Client: The target is the pyrin domain of bovine NACHT, LRR and PYD domains-containing protein 9: MAESFFSDFGLLWYLEELKKEEFWKFKELLKQEPLKLKLKPIPWTELKKASRENVSKLLSKHYPGKLAWDVTLNLFLQISRDDLWRKARNEIRQ

The starting design is an antibody Fv: VH: QVQLQQSGPRLVRPSQTLSLTCAISGDSVTNSNVYWSWIRQSPSRGLEWLGRTQYFELWDNDYAVSVKSRITVNPDTSRNQFTLQLNSVTPEDTALYYCARDVTNIVRPTLYFDYWGQGTLVTVSS VL: QSALTQPASVSGSPGQSITISCTGTSSDIARNNYVSWYQQHPDKAPKVLLYEVSKRPSGVSSRFSGSKSGNTASLTISGLQAEDQADYHCSSLHSLKSIVFGGGTKLTVL

Predicted starting complex, target first:
Amino acid sequence: MAESFFSDFGLLWYLEELKKEEFWKFKELLKQEPLKLKLKPIPWTELKKASRENVSKLLSKHYPGKLAWDVTLNLFLQISRDDLWRKARNEIRQ
Amino acid sequence: QVQLQQSGPRLVRPSQTLSLTCAISGDSVTNSNVYWSWIRQSPSRGLEWLGRTQYFELWDNDYAVSVKSRITVNPDTSRNQFTLQLNSVTPEDTALYYCARDVTNIVRPTLYFDYWGQGTLVTVSS
Amino acid sequence: QSALTQPASVSGSPGQSITISCTGTSSDIARNNYVSWYQQHPDKAPKVLLYEVSKRPSGVSSRFSGSKSGNTASLTISGLQAEDQADYHCSSLHSLKSIVFGGGTKLTVL
């Protein structure tokens, strides 16, 4: 099943495709969108000045395995990056 | 067994459009597990990845920055092929052009080209 | 002017081991597992030797091995044979949507 490859592989590469304003919006949404999945948000003090590399590590640390990708995919839809959402889904399903 | 068969003109005038076709057998251009890439090779630049297309729910195209303003990769599902179009060519576009199947997957850190066409030497000159 | 730097040529004698380097940025090599290597004989298309730095596709001899350290990936060919005389190319992922190659290395077997 897809669960066997849920890791932080690829998270940074996907975050690097976000424009500066999209990455900021991604971080802003991380304050509250995990709550809709009944997950504890990453503290804003850790996110505010975090680089894309640091955010990828924070996602993996706070949302182990498939949860990091569940959160990330939901956020790609929220910021209208359906292209990244579709590409990641295709790679994960394989 | 997958085979990629290339066709297209070998001489193109400067400012014209270079067009090449790659016909696929043993796989489908709509196979969502792979990309379909164009790569060129010249003595001065070595191998140079140009762009690719992939089908999954929609067609998705990626292009190298060096050619992104001039390149289009077009799939043709009815003929099971894909084409390269490179506009406004100059002698710097003279190269041996390859199509290749691209099995890259970012989530499972894989990047390689497992099947290649035979190559088409395209000369751009007056 | 390739994004990845390879030596233009290397040479070795039959039975020896040789190593071909591929140097890039931290994002192209050090923090990147998307590295592959290709062998190309004259007048032939390239053939994949390694992917994911060190993995061999089916049918590739175990004499070909790969590694990386810092910003440099390496291809090692052990037990060098005459048929190993060819061009060798490295490749890495530059971005989610972009792939780069090294300039190529001509291996001569003396």

How does it sit?

Consultant: All the structures and binding outcomes here are computed, and none is measured. Numbering runs sequentially along each chain. The Fv covers a mostly helical surface. In CDR-H3, VH Ile106 lies against target Trp13 and Tyr14, VH Val107 against target Phe5, Trp69 and Ile92, and both backbones hydrogen-bond to target Glu91. VL residues gather around target Trp13, while CDR-H2 meets the target's basic stretch from Arg86 to Arg93.

Client: What happens with phenylalanine in place of VL Tyr34 and asparagine in place of VL Leu93?

Consultant: The original residues, in CDR-L1 and CDR-L3, both rest on target Trp13. Predicted binding is weaker, so the starting design stays. Both replacements still touch Trp13, but VH Ile106 loses its packing against target Tyr14 and Glu91. A polar amide may suit the tryptophan ring less than leucine does, though this step cannot separate the two substitutions.

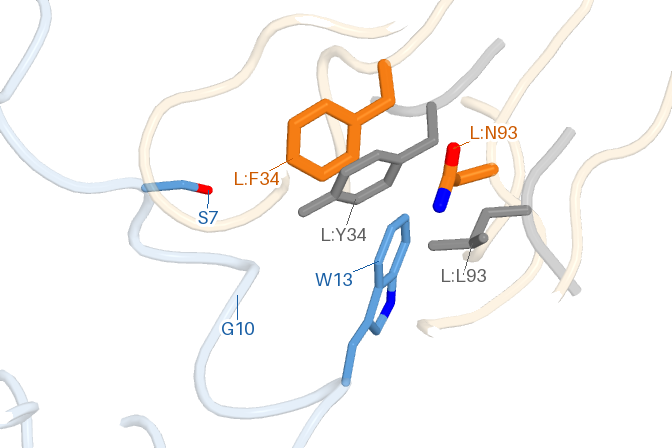
Phenylalanine in place of VL Tyr34 and asparagine in place of VL Leu93, with old side chains gray, new ones orange, and target Ser7, Gly10 and Trp13 blue. Each close-up shows one of several predicted models, with close polar atoms joined by dashes; only those that persist from model to model count as bonds in the text.

Client: And serine in place of VH Asn33, with asparagine in place of VL Asp28?

Consultant: VH Asn33, in CDR-H1, hydrogen-bonds to target Arg93 and touches Gln94; VL Asp28, in CDR-L1, has no lasting target contact. Predicted affinity is slightly higher, and both substitutions carry forward. The serine keeps only the Gln94 contact, VL Asn28 stays clear of the target, and VH Asp60 and Asp62 lose their salt bridges to target Lys87. These contacts do not explain the gain.

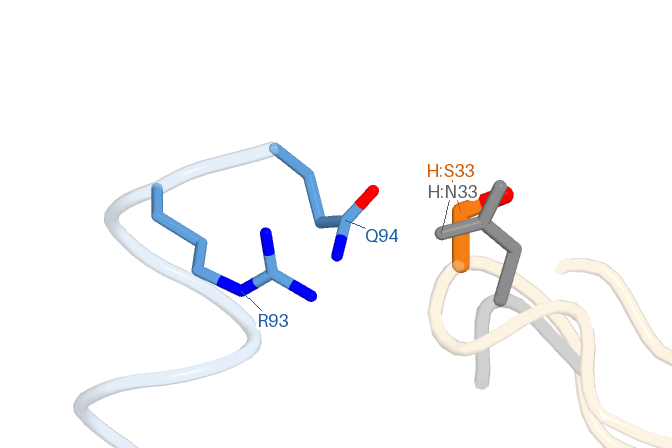
Serine in place of VH Asn33, with target Arg93 and Gln94.

Client: What about tryptophan in place of VH Leu58?

Consultant: This CDR-H2 leucine leans on target Arg86. Predicted binding is about the same, and leucine stays. Tryptophan lies against the same arginine while VH Phe56 loses contact with it, so the larger ring may merely trade one contact for another.

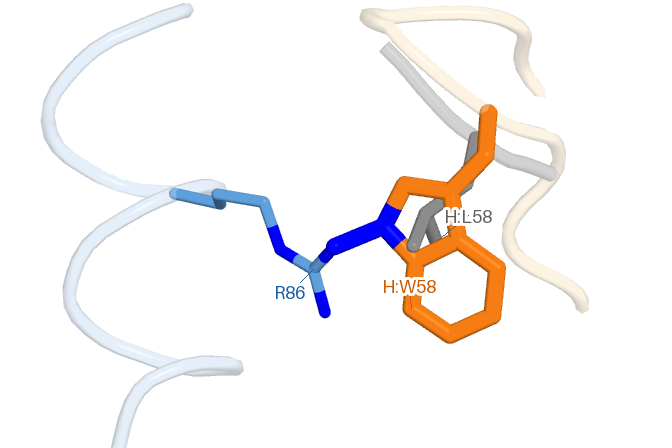
Tryptophan in place of VH Leu58, beside target Arg86.

Client: Suppose we put arginine in place of VH Leu58, glycine in place of VL Asn32 and alanine in place of VL Leu93?

Consultant: VH Leu58 touches target Arg86, and both VL residues touch target Trp13. The combination is predicted to improve binding slightly and becomes the best design so far. VH Arg58 lies against Arg86 despite their like charges. VL Ala93 still reaches Trp13, while VL Gly32 only grazes target Phe9. Smaller side chains may give the tryptophan more room, but no single substitution can take the credit.

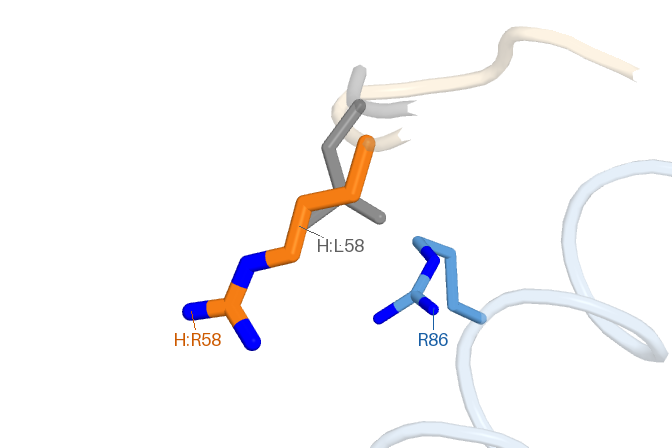
Arginine in place of VH Leu58, beside target Arg86.

Client: What does leucine in place of VH Arg58 do by itself?

Consultant: That arginine holds its positive charge close to target Arg86. Predicted affinity is essentially unchanged, so arginine stays. Leucine keeps the contact without the charge, which suggests that the repulsion costs little and that the previous gain came from the VL pair.

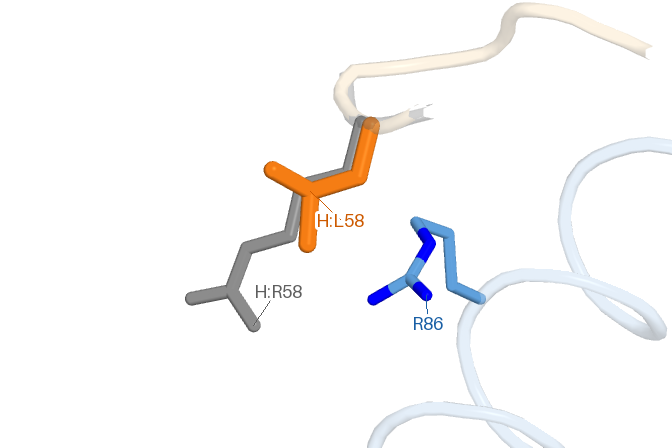
Leucine in place of VH Arg58, beside target Arg86.

Client: And leucine in place of VH Arg58 together with glycine in place of VL Ala30?

Consultant: The arginine again starts against target Arg86, while VL Ala30, in CDR-L1, has no consistent target partner. Predicted binding is stronger, and both substitutions are kept. Leucine rests on Arg86, and the glycine brushes target Phe9. Since leucine alone made no clear difference, glycine is the likelier cause, perhaps letting its loop adopt a better-fitting shape.

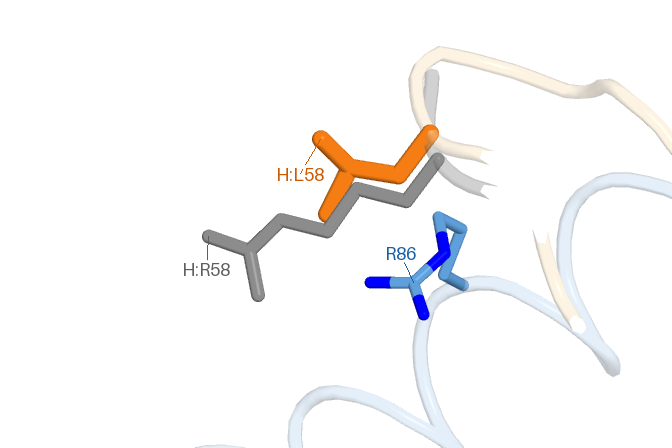
Leucine in place of VH Arg58, with target Arg86 alongside.

Client: How about tyrosine in place of VH Val107 and histidine in place of VL Leu96?

Consultant: The valine now nestles among target Phe6, Trp69, Glu91 and Ile92, its backbone hydrogen-bonded to that of target Ser7. The leucine, in CDR-L3, touches target Tyr14, Glu17 and Lys87. Predicted binding is far weaker, and neither substitution is kept. Tyrosine keeps valine's side-chain neighbours but loses the backbone bond, while histidine adds hydrogen bonds to Glu17. The tyrosine may be too bulky, or histidine may replace a nonpolar contact poorly; either could be responsible.

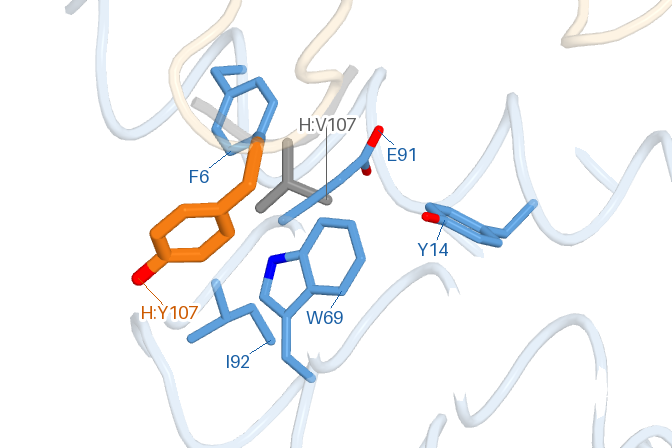
Tyrosine in place of VH Val107, among target Phe6, Tyr14, Trp69, Glu91 and Ile92.

Client: What does tryptophan in place of VH Leu58 do in the current design?

Consultant: The leucine still sits against target Arg86. By the model, the variant is about as likely to bind, so leucine remains. Tryptophan keeps the contact, and its backbone hydrogen-bonds to Arg86, as do VH Gln54 and the backbone of VH Phe56. However, VH Ile106 loses target Tyr14, possibly offsetting those additions.

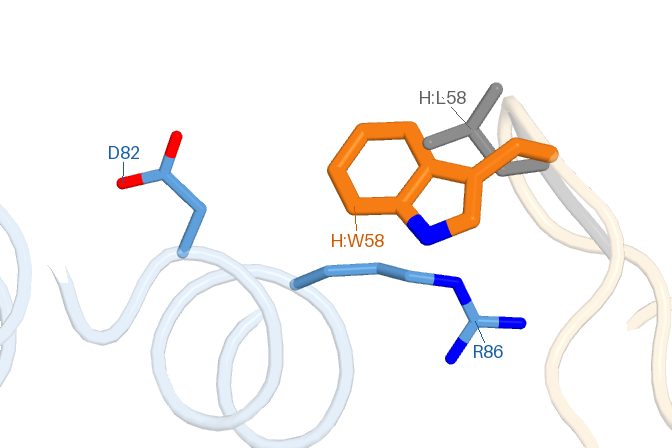
Tryptophan in place of VH Leu58, with target Asp82 and Arg86.

Client: And valine in place of VL Gly32, with phenylalanine in place of VL Tyr34?

Consultant: The glycine just reaches target Phe9; the tyrosine hydrogen-bonds to target Ser7 and lies on Trp13. This pair is predicted to impair binding and is dropped. Both new side chains touch Phe9 and Trp13, but the tyrosine's hydrogen bond goes, and VL Arg31 loses its contacts with target Leu12 and Trp13. The branched valine may displace its neighbour, though the missing hydroxyl could also matter.

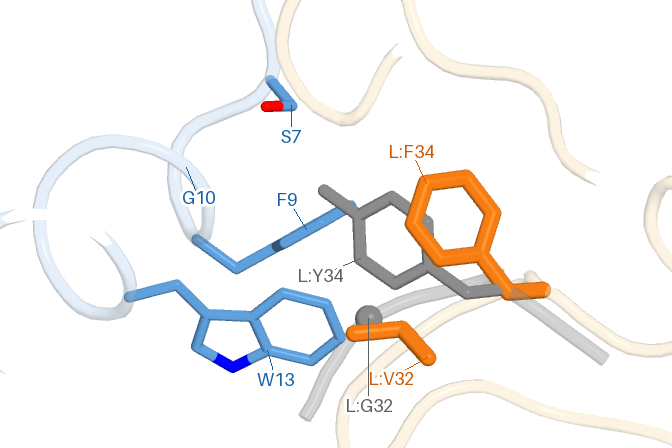
Valine in place of VL Gly32 and phenylalanine in place of VL Tyr34, with target Ser7, Phe9, Gly10 and Trp13.

Client: What about glycine in place of VH Pro109?

Consultant: This CDR-H3 proline rests against target Ser7. Predicted affinity is higher, making this the best design so far. Glycine hardly reaches Ser7, but the backbone of VH Val107 regains a hydrogen bond to target Glu91. Removing the rigid ring probably frees the loop to settle against that glutamate.

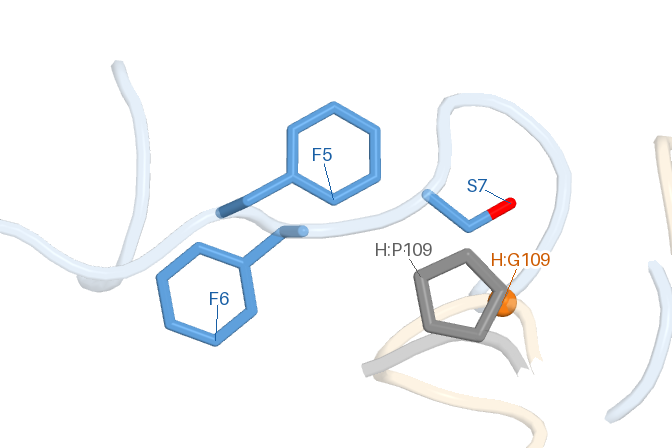
Glycine in place of VH Pro109, with target Phe5, Phe6 and Ser7.

Client: And phenylalanine in place of VL Tyr34 alone?

Consultant: The tyrosine still bonds to target Ser7 and touches Trp13. Predicted binding hardly moves, and tyrosine stays. Phenylalanine keeps the ring contact without the hydrogen bond, so the hydroxyl seems dispensable. That points to VL Asn93 and VL Val32 as the liabilities in the earlier pairs, although the surrounding designs differed.

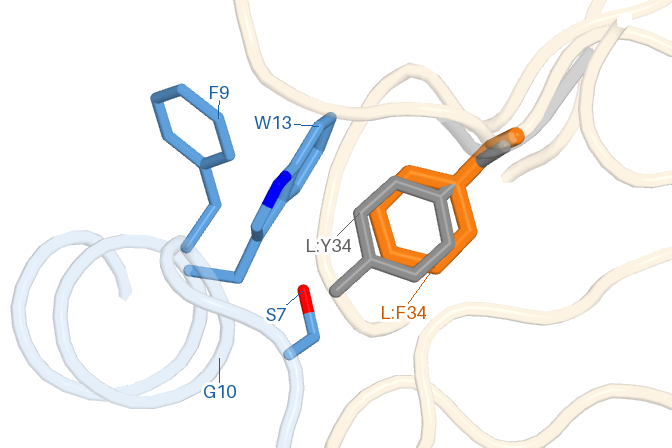
Phenylalanine in place of VL Tyr34, with target Ser7, Phe9, Gly10 and Trp13.

Client: What comes of glutamine in place of VH Tyr35 and asparagine in place of VH Ile106?

Consultant: The CDR-H1 tyrosine hydrogen-bonds to target Lys87. The isoleucine covers target Trp13 and Tyr14, its backbone bonded to Glu91. Predicted affinity is lower, so both originals stay. Glutamine finds no stable partner, and asparagine adds a hydrogen bond to Glu91 but leaves both aromatic rings. Losing that nonpolar cover, the lysine bond, or both could account for the result.

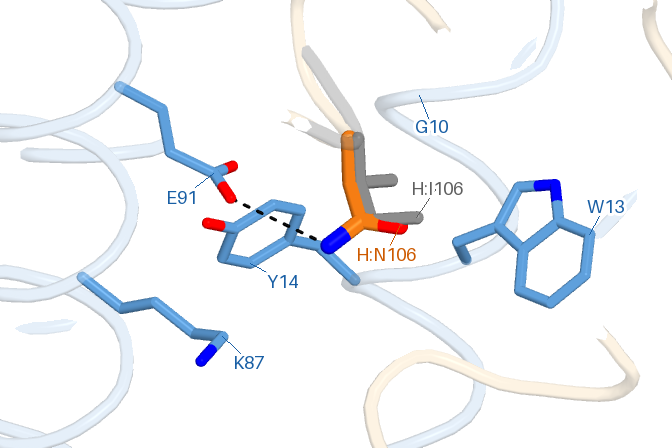
Asparagine in place of VH Ile106, with target Gly10, Trp13, Tyr14, Lys87 and Glu91.

Client: And aspartate in place of VL Ala93?

Consultant: The alanine sits against target Trp13. By the model, this variant is far less likely to bind, and alanine stays. The Fv cannot be placed reliably on the target, so there are no new contacts to interpret. Burying a charge against the tryptophan is probably costly, which fits the tolerance of leucine and alanine and the suspicion about asparagine.

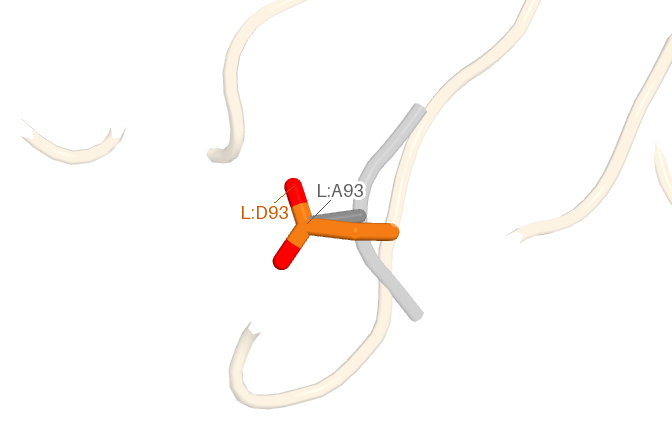
Aspartate in place of VL Ala93, with the old binder laid onto the new pose and no target residue near enough to draw.

Client: What about arginine in place of VH Leu58 with threonine in place of VL Lys97?

Consultant: The leucine touches target Arg86. The CDR-L3 lysine forms a salt bridge with target Asp83, touches Lys87 and lies near the like-charged Arg81. Predicted binding is much the same, so neither substitution carries forward. Arginine again meets Arg86, while threonine only skims target Glu17 and Lys87. Losing an attraction and a repulsion together may roughly cancel.

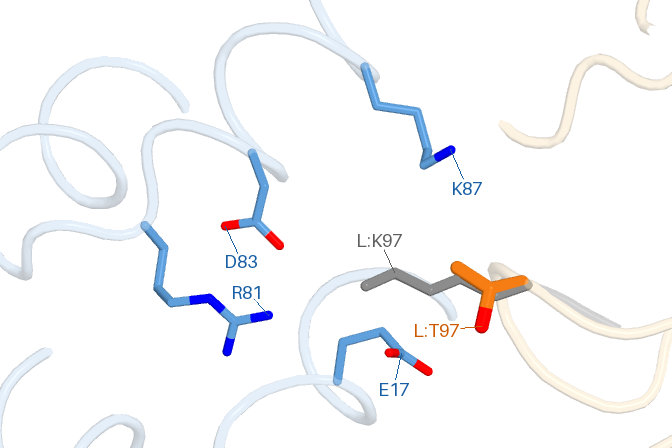
Threonine in place of VL Lys97, with target Glu17, Arg81, Asp83 and Lys87.

Client: Which design is best overall?

Consultant: This one: VH: QVQLQQSGPRLVRPSQTLSLTCAISGDSVTNSSVYWSWIRQSPSRGLEWLGRTQYFELWDNDYAVSVKSRITVNPDTSRNQFTLQLNSVTPEDTALYYCARDVTNIVRGTLYFDYWGQGTLVTVSS VL: QSALTQPASVSGSPGQSITISCTGTSSNIGRGNYVSWYQQHPDKAPKVLLYEVSKRPSGVSSRFSGSKSGNTASLTISGLQAEDQADYHCSSAHSLKSIVFGGGTKLTVL

It carries serine in place of VH Asn33, glycine in place of VH Pro109, asparagine in place of VL Asp28, glycines in place of VL Ala30 and Asn32, and alanine in place of VL Leu93. Its predicted binding is far stronger than the starting design's, and its interface is modelled with confidence.

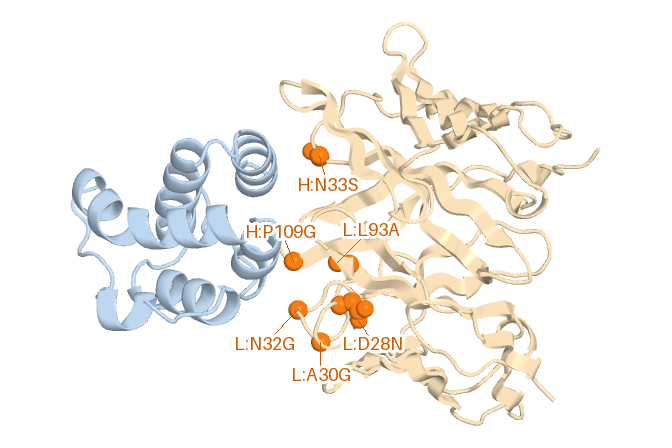
The whole final complex, with the target pale blue, the binder pale orange and side chains that differ from the start as orange spheres.

Client: So what does this target want from a binder?

Consultant: The predictions favor nonpolar cover around target Trp13 and Tyr14, supplied by VH Ile106, VL Leu96, a small nonpolar residue at VL 93 and an aromatic ring at VL 34. They favor compact VH Val107 beside target Trp69 and Ile92, with the CDR-H3 backbone bonded to target Ser7 and Glu91. Glycine is favored at VH 109, probably at VL 30 and possibly at VL 32, where the intervening VL Arg31 lies along target Phe9, Leu12 and Trp13.

Along the target's basic stretch, the best design keeps VH Phe56 for packing, VH Tyr35 for a hydrogen bond, and VH Glu57, Asp60 and Asp62 for salt bridges, though none is tested alone. VH 58 accepts leucine, tryptophan or arginine about equally.

The predictions argue most clearly against aspartate at VL 93. On evidence from paired substitutions, they also discourage asparagine there, more bulk at VH 107 or VL 32, polar replacements at VH 106 or VL 96, and glutamine at VH 35.